# Reading an Interface on RecX: A Helical Minibinder, Swap by Swap

## The problem the site poses

The target was the regulatory protein RecX from bacteria, a modulator of the recombination protein RecA. The binder was a minibinder of 81 residues. Every pose and every change in binding described here was computed by a structure prediction model; nothing was measured.

Target sequence: MSDIRESVDKLYSKILDFVSYTFRTEKEVRGKASFYLRKISFPPDIDPVKVVDEIISKLKASGDIDDDNYARRYIEGLLLSSKSKSPREASVFLYKKGISEDIAGKYLDLLGGELEAKSLSSLVEKKARSIKNLKDPVARNKLIRYLISKGFDPGRARAEVDKIASLK

Starting binder sequence: DAYILADEARRFVRPDKKALHRGRVSKEKLESMEKEAEDFLERLAELRKEAAGNGDDILKIDEAEYLVERLLKQIEEELKQ

Modelled complex:
Amino acid sequence: MSDIRESVDKLYSKILDFVSYTFRTEKEVRGKASFYLRKISFPPDIDPVKVVDEIISKLKASGDIDDDNYARRYIEGLLLSSKSKSPREASVFLYKKGISEDIAGKYLDLLGGELEAKSLSSLVEKKARSIKNLKDPVARNKLIRYLISKGFDPGRARAEVDKIASLK
Amino acid sequence: DAYILADEARRFVRPDKKALHRGRVSKEKLESMEKEAEDFLERLAELRKEAAGNGDDILKIDEAEYLVERLLKQIEEELKQ
């Protein structure tokens, strides 16, 4: 009994380090917990999954895990950052982090238009530097298809490429 | 510098969260931790005013504020006991 509580306290302490470093999703914390569980022996009458569930519940209550806040800060951060991602790329990232479609969809519905505009402008400017002749229709159409493959709206992609090509 | 202050905040938050988890933190220590957390938040607020227009700096400040604010909330709950 005392060995079990010591093992649970060690696990909790490691998870506290993990969530105190930066924003973490529930999926990330469960993955970290699984890593440490392989290093900790539990008696057969103790279900490690239930121990992790209790830790997750406590961290949600304290606000140390908050997937809604994670998704909001991530998308708002893309709007402020020198780096950029399309709404499609942001959606894939959040899905891989275990963020539900309801949560991700909420913030992409709210902020996705701004994110698309920012990331499109940034990417077109970057790619245009490496293209010698944007007046060539073949080069422009290739760039537009590339942008569509990245998840941008075709009409917006064409408009932005035409804008940059006219500015020389 | 946002990087320096954010790193200082993480170094402040981690041991304090562990101490709160172990329990039996004296009232005097809790009050000291509370004052230090409040001082960090004031420093971060001033740095935020200076970082206006630098989105990457604002993101670092936001992260540090979030970590310190959650710690401060835990300290305040402990002080109510």

The chemical difficulty was that this site is mixed. The target offered greasy side chains (Leu16, Leu80, Phe23), acids (Asp17, Asp64), small hydroxyls (Ser20, Ser81, Ser82) and some exposed backbone, all close together. A binder had to place nonpolar groups against the first kind, positive charge near the second, and hydrogen-bonding groups near the rest. Two of its helices did this work: helix 1, running past target residues 12 to 21, and helix 3, running from Ser81 and Ser82 towards Asp64. Each trial below was compared with the parent sequence, the best design up to that point. At first, that was the starting binder.

## The two ends of helix 3

Trial 1 was Q74N. The binder's Gln74 sat near the far end of helix 3, where it made only slight contact with the target's Asp64. As long as Q74N was included, the binder was predicted to track the parent sequence closely, and the parent was kept. Asn74 made similarly light contact with Ser62 and Asp64. Both side chains end in an amide, so a shorter version at a lightly used position probably changed little.

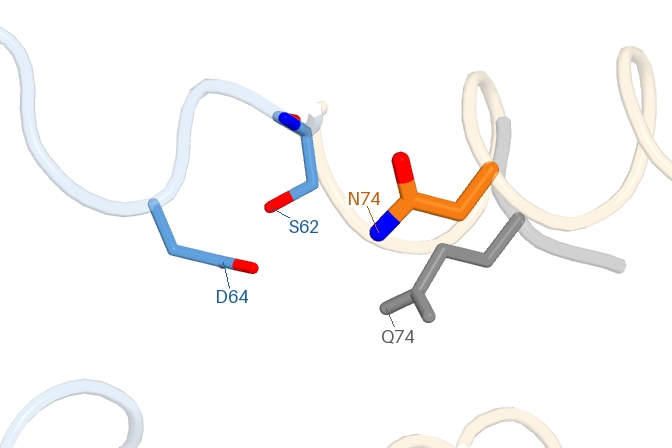
Close-up of Q74N, with the old side chain in gray, the new one in orange, and the target's Ser62 and Asp64 in blue. Here and below, any dashes link polar atoms that lie close in one sampled model; a bond that most other predictions lack is treated as absent in the text.

Trial 2 was G55L, at the start of helix 3. Gly55 had only grazed the target's Leu80, while its neighbor Asp56 hydrogen-bonded to Ser81 and Ser82. The predicted effect of G55L was unfavorable for binding, and the parent sequence stayed. Leu55 did gain contact with Gly77, Leu78 and Ser81, but the whole pose shifted, and Asp56 lost its hydrogen bonds to Ser82. The likely reason is bulk: a large side chain where there had been none seems to have pushed the neighboring contacts out of place.

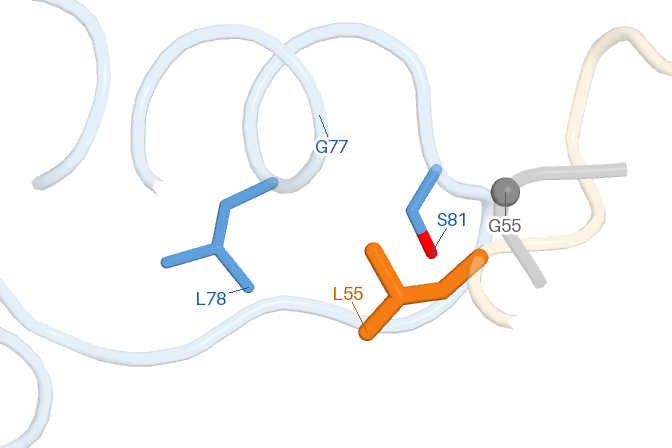
Close-up of G55L, with the old binder laid onto the new pose and the target's Gly77, Leu78 and Ser81 drawn.

## Helix 1, positions 17 and 21

Trial 3 was K17N/H21F. In the parent sequence, Lys17 formed a salt bridge with the target's Asp64, and His21 rested against Tyr12 and Leu16. The double variant was set against the parent, and its predicted binding to the target was found to be inferior by a wide margin. The parent was kept. The model gave no trustworthy placement for the new side chains, so the contacts cannot explain the loss. Nor can it be divided between Asn17 and Phe21, since they arrived together.

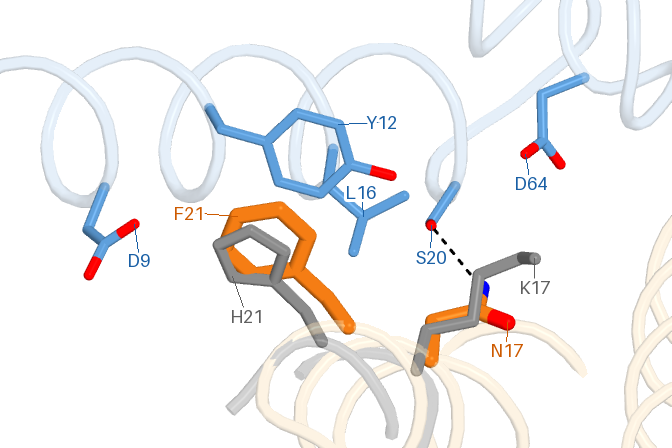
Close-up of K17N/H21F, with the target's Asp9, Tyr12, Leu16, Ser20 and Asp64 drawn.

## The middle of helix 3

Trial 4 was E46A/L59V. Glu46, on helix 2, had no lasting contact with the target. Leu59, on helix 3, lay against Gly77, Leu80 and Ser81. As long as E46A/L59V was included, the binder was expected to outbind the parent sequence, and the pair was carried forward. Val59 still covered Gly77 and Leu80 but let go of Ser81, while Asp56 now touched Ser81 instead. A smaller nonpolar side chain may simply have fitted better there. Ala46 also stayed clear of the target, but because the swaps came together, the credit remains shared.

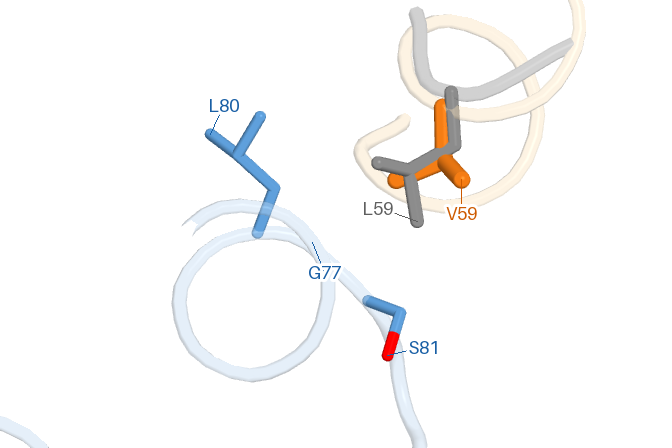
Close-up of L59V, with the target's Gly77, Leu80 and Ser81 drawn.

Trial 5 was D62E. Asp62 made only marginal contact with the target's Arg73 and Leu80. The predicted effect of D62E was neutral for binding, so the parent sequence was unchanged. Glu62 grazed the same two residues. Elsewhere, the binder's Arg70 picked up a hydrogen bond to the backbone of Val19, with no visible benefit overall. The swap kept the negative charge and added only a little length, which probably explains why so little changed.

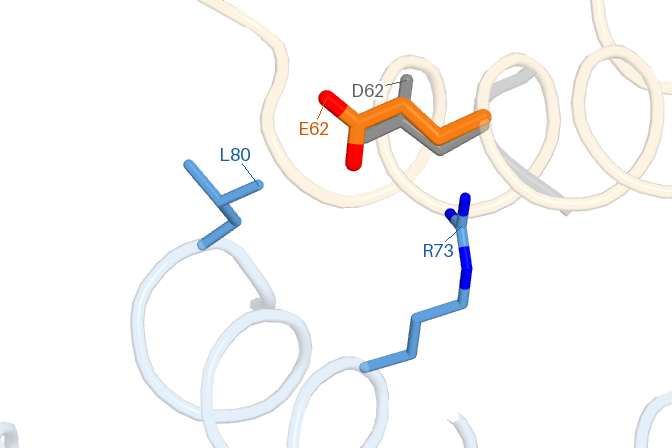
Close-up of D62E, with the target's Arg73 and Leu80 drawn.

## The Ser81–Ser82 edge and position 17

Trial 6 was G55M. Gly55 was still brushing lightly against the target, now at Leu80 and Ser81. The variant was set against the parent sequence, and its predicted binding was found to be far inferior. The parent was kept. Met55 settled against Leu80, a reasonable nonpolar match taken alone, but Asp56 lost its contact with Ser81 and its hydrogen bond to the backbone of Ser82. As with Leu55, the likely cost was bulk that disturbed the neighboring aspartate.

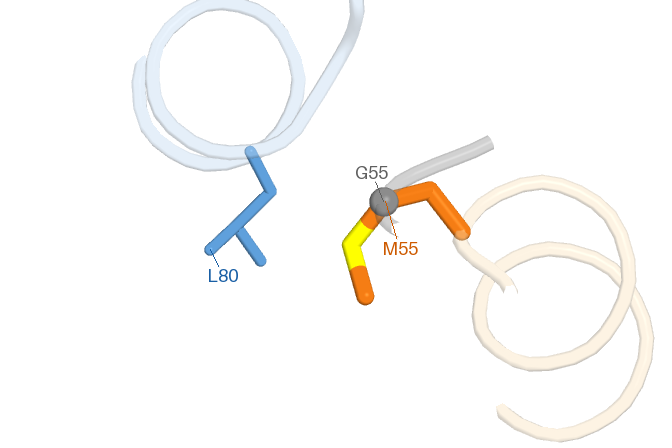
Close-up of G55M, with the target's Leu80 drawn.

Trial 7 was K17M/D56L. Lys17 held its salt bridge with Asp64, and Asp56 both touched and hydrogen-bonded to the serine pair, including the backbone of Ser82. As long as K17M/D56L was included, the binder was predicted to underperform the parent sequence badly, and the parent was kept. The new side chains could not be placed reliably, so the contacts offer no explanation. Leucine cannot form the side-chain hydrogen bonds that Asp56 had made, but whether that drove the loss is not settled by a double swap.

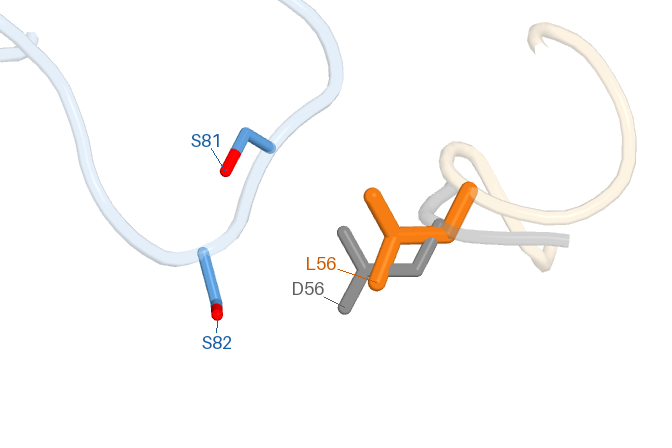
Close-up of D56L, with the target's Ser81 and Ser82 drawn.

Trial 8 was K17G/D56E, at the same two positions, with the same parent contacts at stake. The predicted effect of K17G/D56E was unfavorable for binding, and the parent sequence stayed. Glu56 kept its hydrogen bonds to Ser82 but no longer nestled against that residue. Gly17 had no lasting contact with the target, although His21 gained hydrogen bonds to Tyr12 and Asp64. An emptied position 17 may have contributed, but the two swaps cannot be separated here.

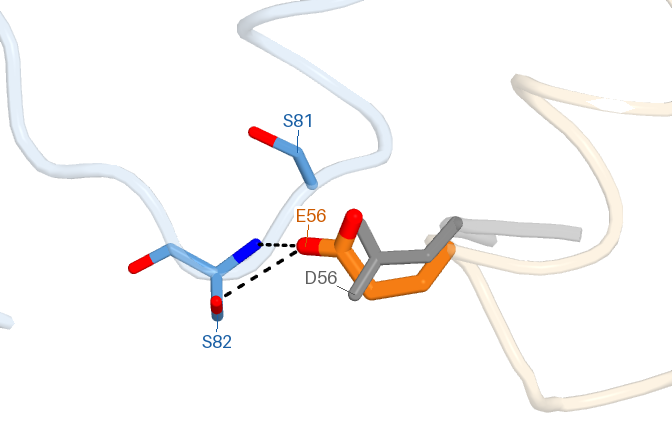
Close-up of D56E, with the target's Ser81 and Ser82 drawn.

Trial 9 was K17L, a single swap that gave up the lysine's salt bridge with Asp64. The variant was set against the parent sequence, and its predicted binding to the target was found to be superior by a wide margin. K17L was carried forward. Leu17 lay against Leu16, Ser20 and Asp64, and His21 gained hydrogen bonds to Tyr12 and Asp64. The likely reason is that a nonpolar side chain suits the surface beside Leu16 better than a charged one does, even with an acid nearby.

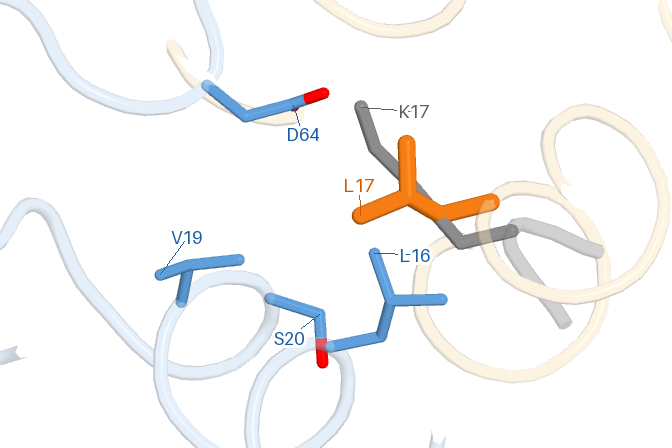
Close-up of K17L, with the target's Leu16, Val19, Ser20 and Asp64 drawn.

Trial 10 was D56S/E63R. Asp56 held the serine pair as before, and Glu63 hydrogen-bonded to the target's Thr22 while resting against Phe23. As long as D56S/E63R was included, the binder was predicted to underperform the parent sequence by a wide margin, and the parent was kept. Ser56 lost its steady hold on the target. Arg63 still lay against Phe23 but no longer bonded to Thr22. Either loss could have mattered, and this trial alone cannot say which did.

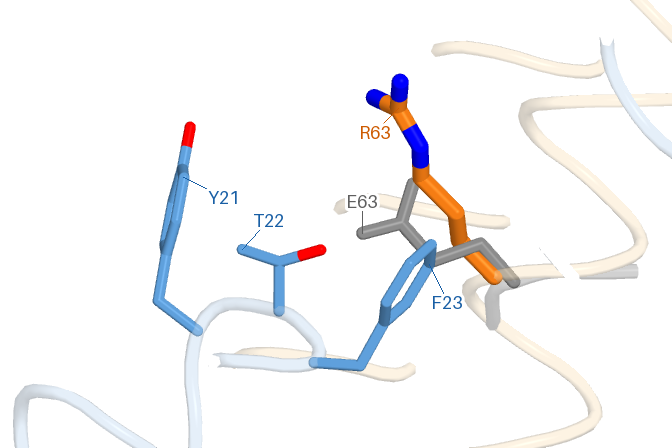
Close-up of E63R, with the target's Tyr21, Thr22 and Phe23 drawn.

Trial 11 was D56A, which tested the aspartate by itself against the same serine contacts. The predicted effect of D56A was unfavorable for binding, and the parent sequence stayed. Ala56 kept no steady contact with the target. Its side chain is a methyl group, which cannot hydrogen-bond to serine, and that is the probable reason. The result suggests that losing Asp56 also accounted for part of the drop in trial 10.

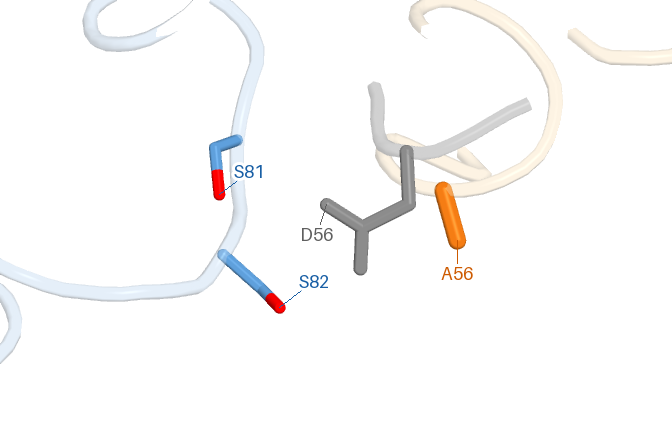
Close-up of D56A, with the target's Ser81 and Ser82 drawn.

## The Phe23 and Leu80 side

Trial 12 was Y66G. Tyr66, midway along helix 3, lay over the target's Phe23, Asn69 and Arg73 and hydrogen-bonded to Asn69. The variant was set against the parent sequence, and its predicted binding was found to be superior. Y66G was carried forward. Gly66 only grazed Phe23 and Arg73, so the design gave up visible contacts and was still predicted to improve. The contacts do not explain this.

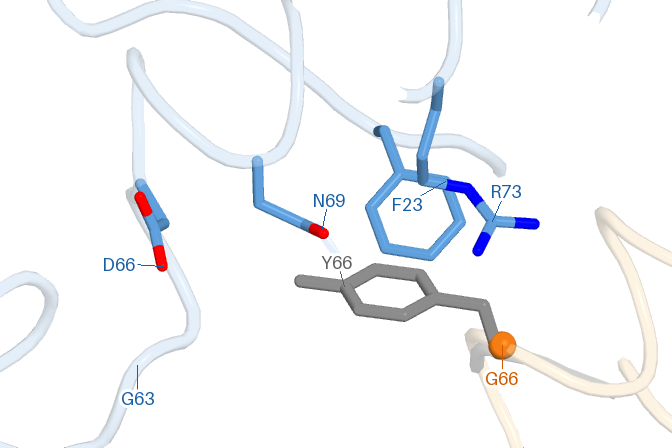
Close-up of Y66G, with the target's Phe23, Gly63, Asp66, Asn69 and Arg73 drawn.

Trial 13 was I58V. Ile58 made faint contact with the target's Leu80. As long as I58V was included, the binder was predicted to track the parent sequence closely, so the parent was unchanged. Val58 touched Leu80 just as faintly. The two side chains are both nonpolar and branched, and differ only slightly in size, which fits the lack of change.

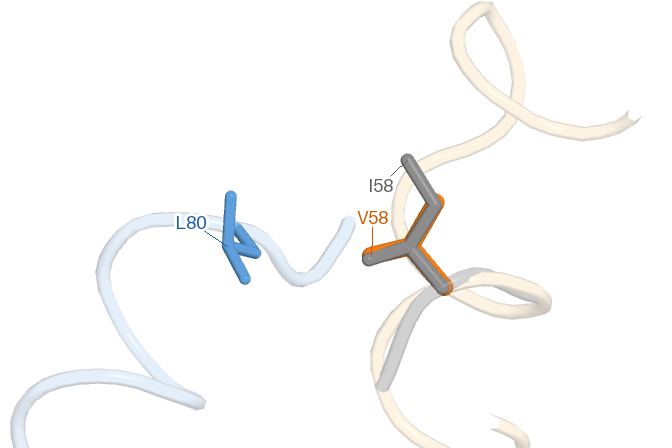
Close-up of I58V, with the target's Leu80 drawn.

## The acidic pair, Asp17 and Asp64

Trial 14 was R14H, on helix 1. Arg14 formed a salt bridge with the target's Asp17 and lay against Asp17 and Ser20. The predicted effect of R14H was neutral for binding, and the parent sequence stayed. His14 touched the same two residues and replaced the salt bridge with a hydrogen bond to Asp17. Keeping a polar link to the acid was probably enough.

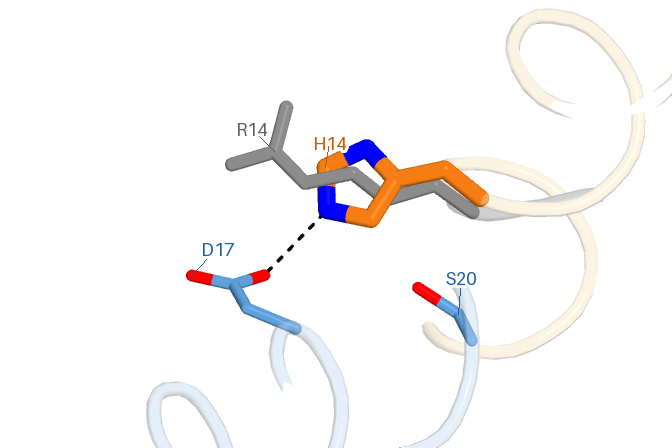
Close-up of R14H, with the target's Asp17 and Ser20 drawn.

Trial 15 was R70Q. Arg70 formed a salt bridge with the target's Asp64, hydrogen-bonded to Asp64 and to the backbone of Val19, and lay against Gly63. The variant was set against the parent sequence, and its predicted binding was found to be far inferior. The parent was kept. Gln70 retained only a hydrogen bond to Asp64, and the binder's Gln74 lost its bond to the backbone of Ser62. Glutamine is shorter and uncharged, so it probably could not replace what arginine had held together.

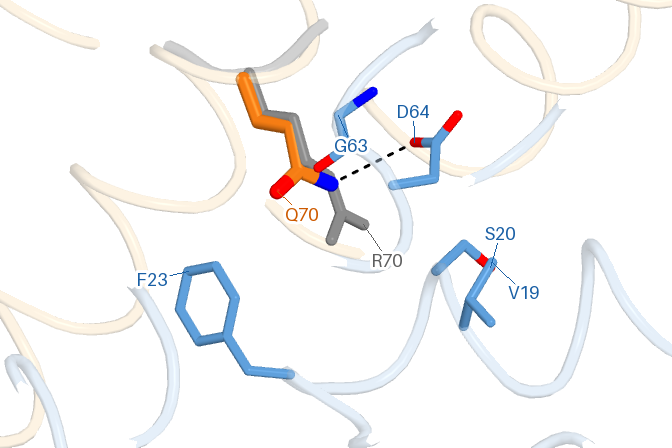
Close-up of R70Q, with the target's Val19, Ser20, Phe23, Gly63 and Asp64 drawn.

The best design overall therefore carried E46A/L59V, K17L and Y66G, and was predicted to bind far better than the starting binder.

Final binder sequence: DAYILADEARRFVRPDLKALHRGRVSKEKLESMEKEAEDFLERLAALRKEAAGNGDDIVKIDEAEGLVERLLKQIEEELKQ

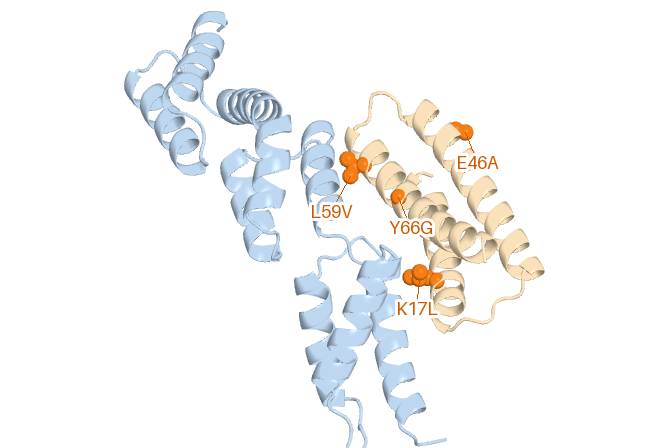
The whole final complex, with the target in pale blue, the binder in pale orange, and the side chains that differ from the start shown as orange spheres.

## What this target wants from a binder

On helix 1, the predictions favored a nonpolar side chain at position 17, where leucine beside the target's Leu16 clearly beat lysine. Glycine, asparagine and methionine there were tried only alongside other swaps, so they remain open questions. Position 14 needed a polar partner for Asp17, and arginine and histidine served about equally. His21 bridged Tyr12 and Asp64 in the final model and is a sensible residue to keep, though it was never tested alone.

On helix 3, the predictions favored aspartate at position 56 to hold Ser81 and Ser82. Alanine alone weakened predicted binding, and every combination that replaced Asp56 also fell short. Position 55 is best left as glycine, since both larger side chains disturbed that aspartate. Arginine at position 70 looked essential for holding Asp64. Valine at 59 suited Gly77 and Leu80, although its benefit was shared with E46A. Glycine was favored over tyrosine at 66 for reasons the contacts do not show. Glu63 reached Thr22, but its replacement was tested only together with D56S.

Positions 58 and 62 tolerated close relatives, as did 74 in the starting binder. What to avoid, on these predictions, is bulk at 55, loss of the acid at 56, and loss of the positive charge at 70. The broader lesson is that a salt bridge is not always worth keeping: the one at 17 was traded away at a predicted gain, while removing the one at 70 carried a large predicted cost.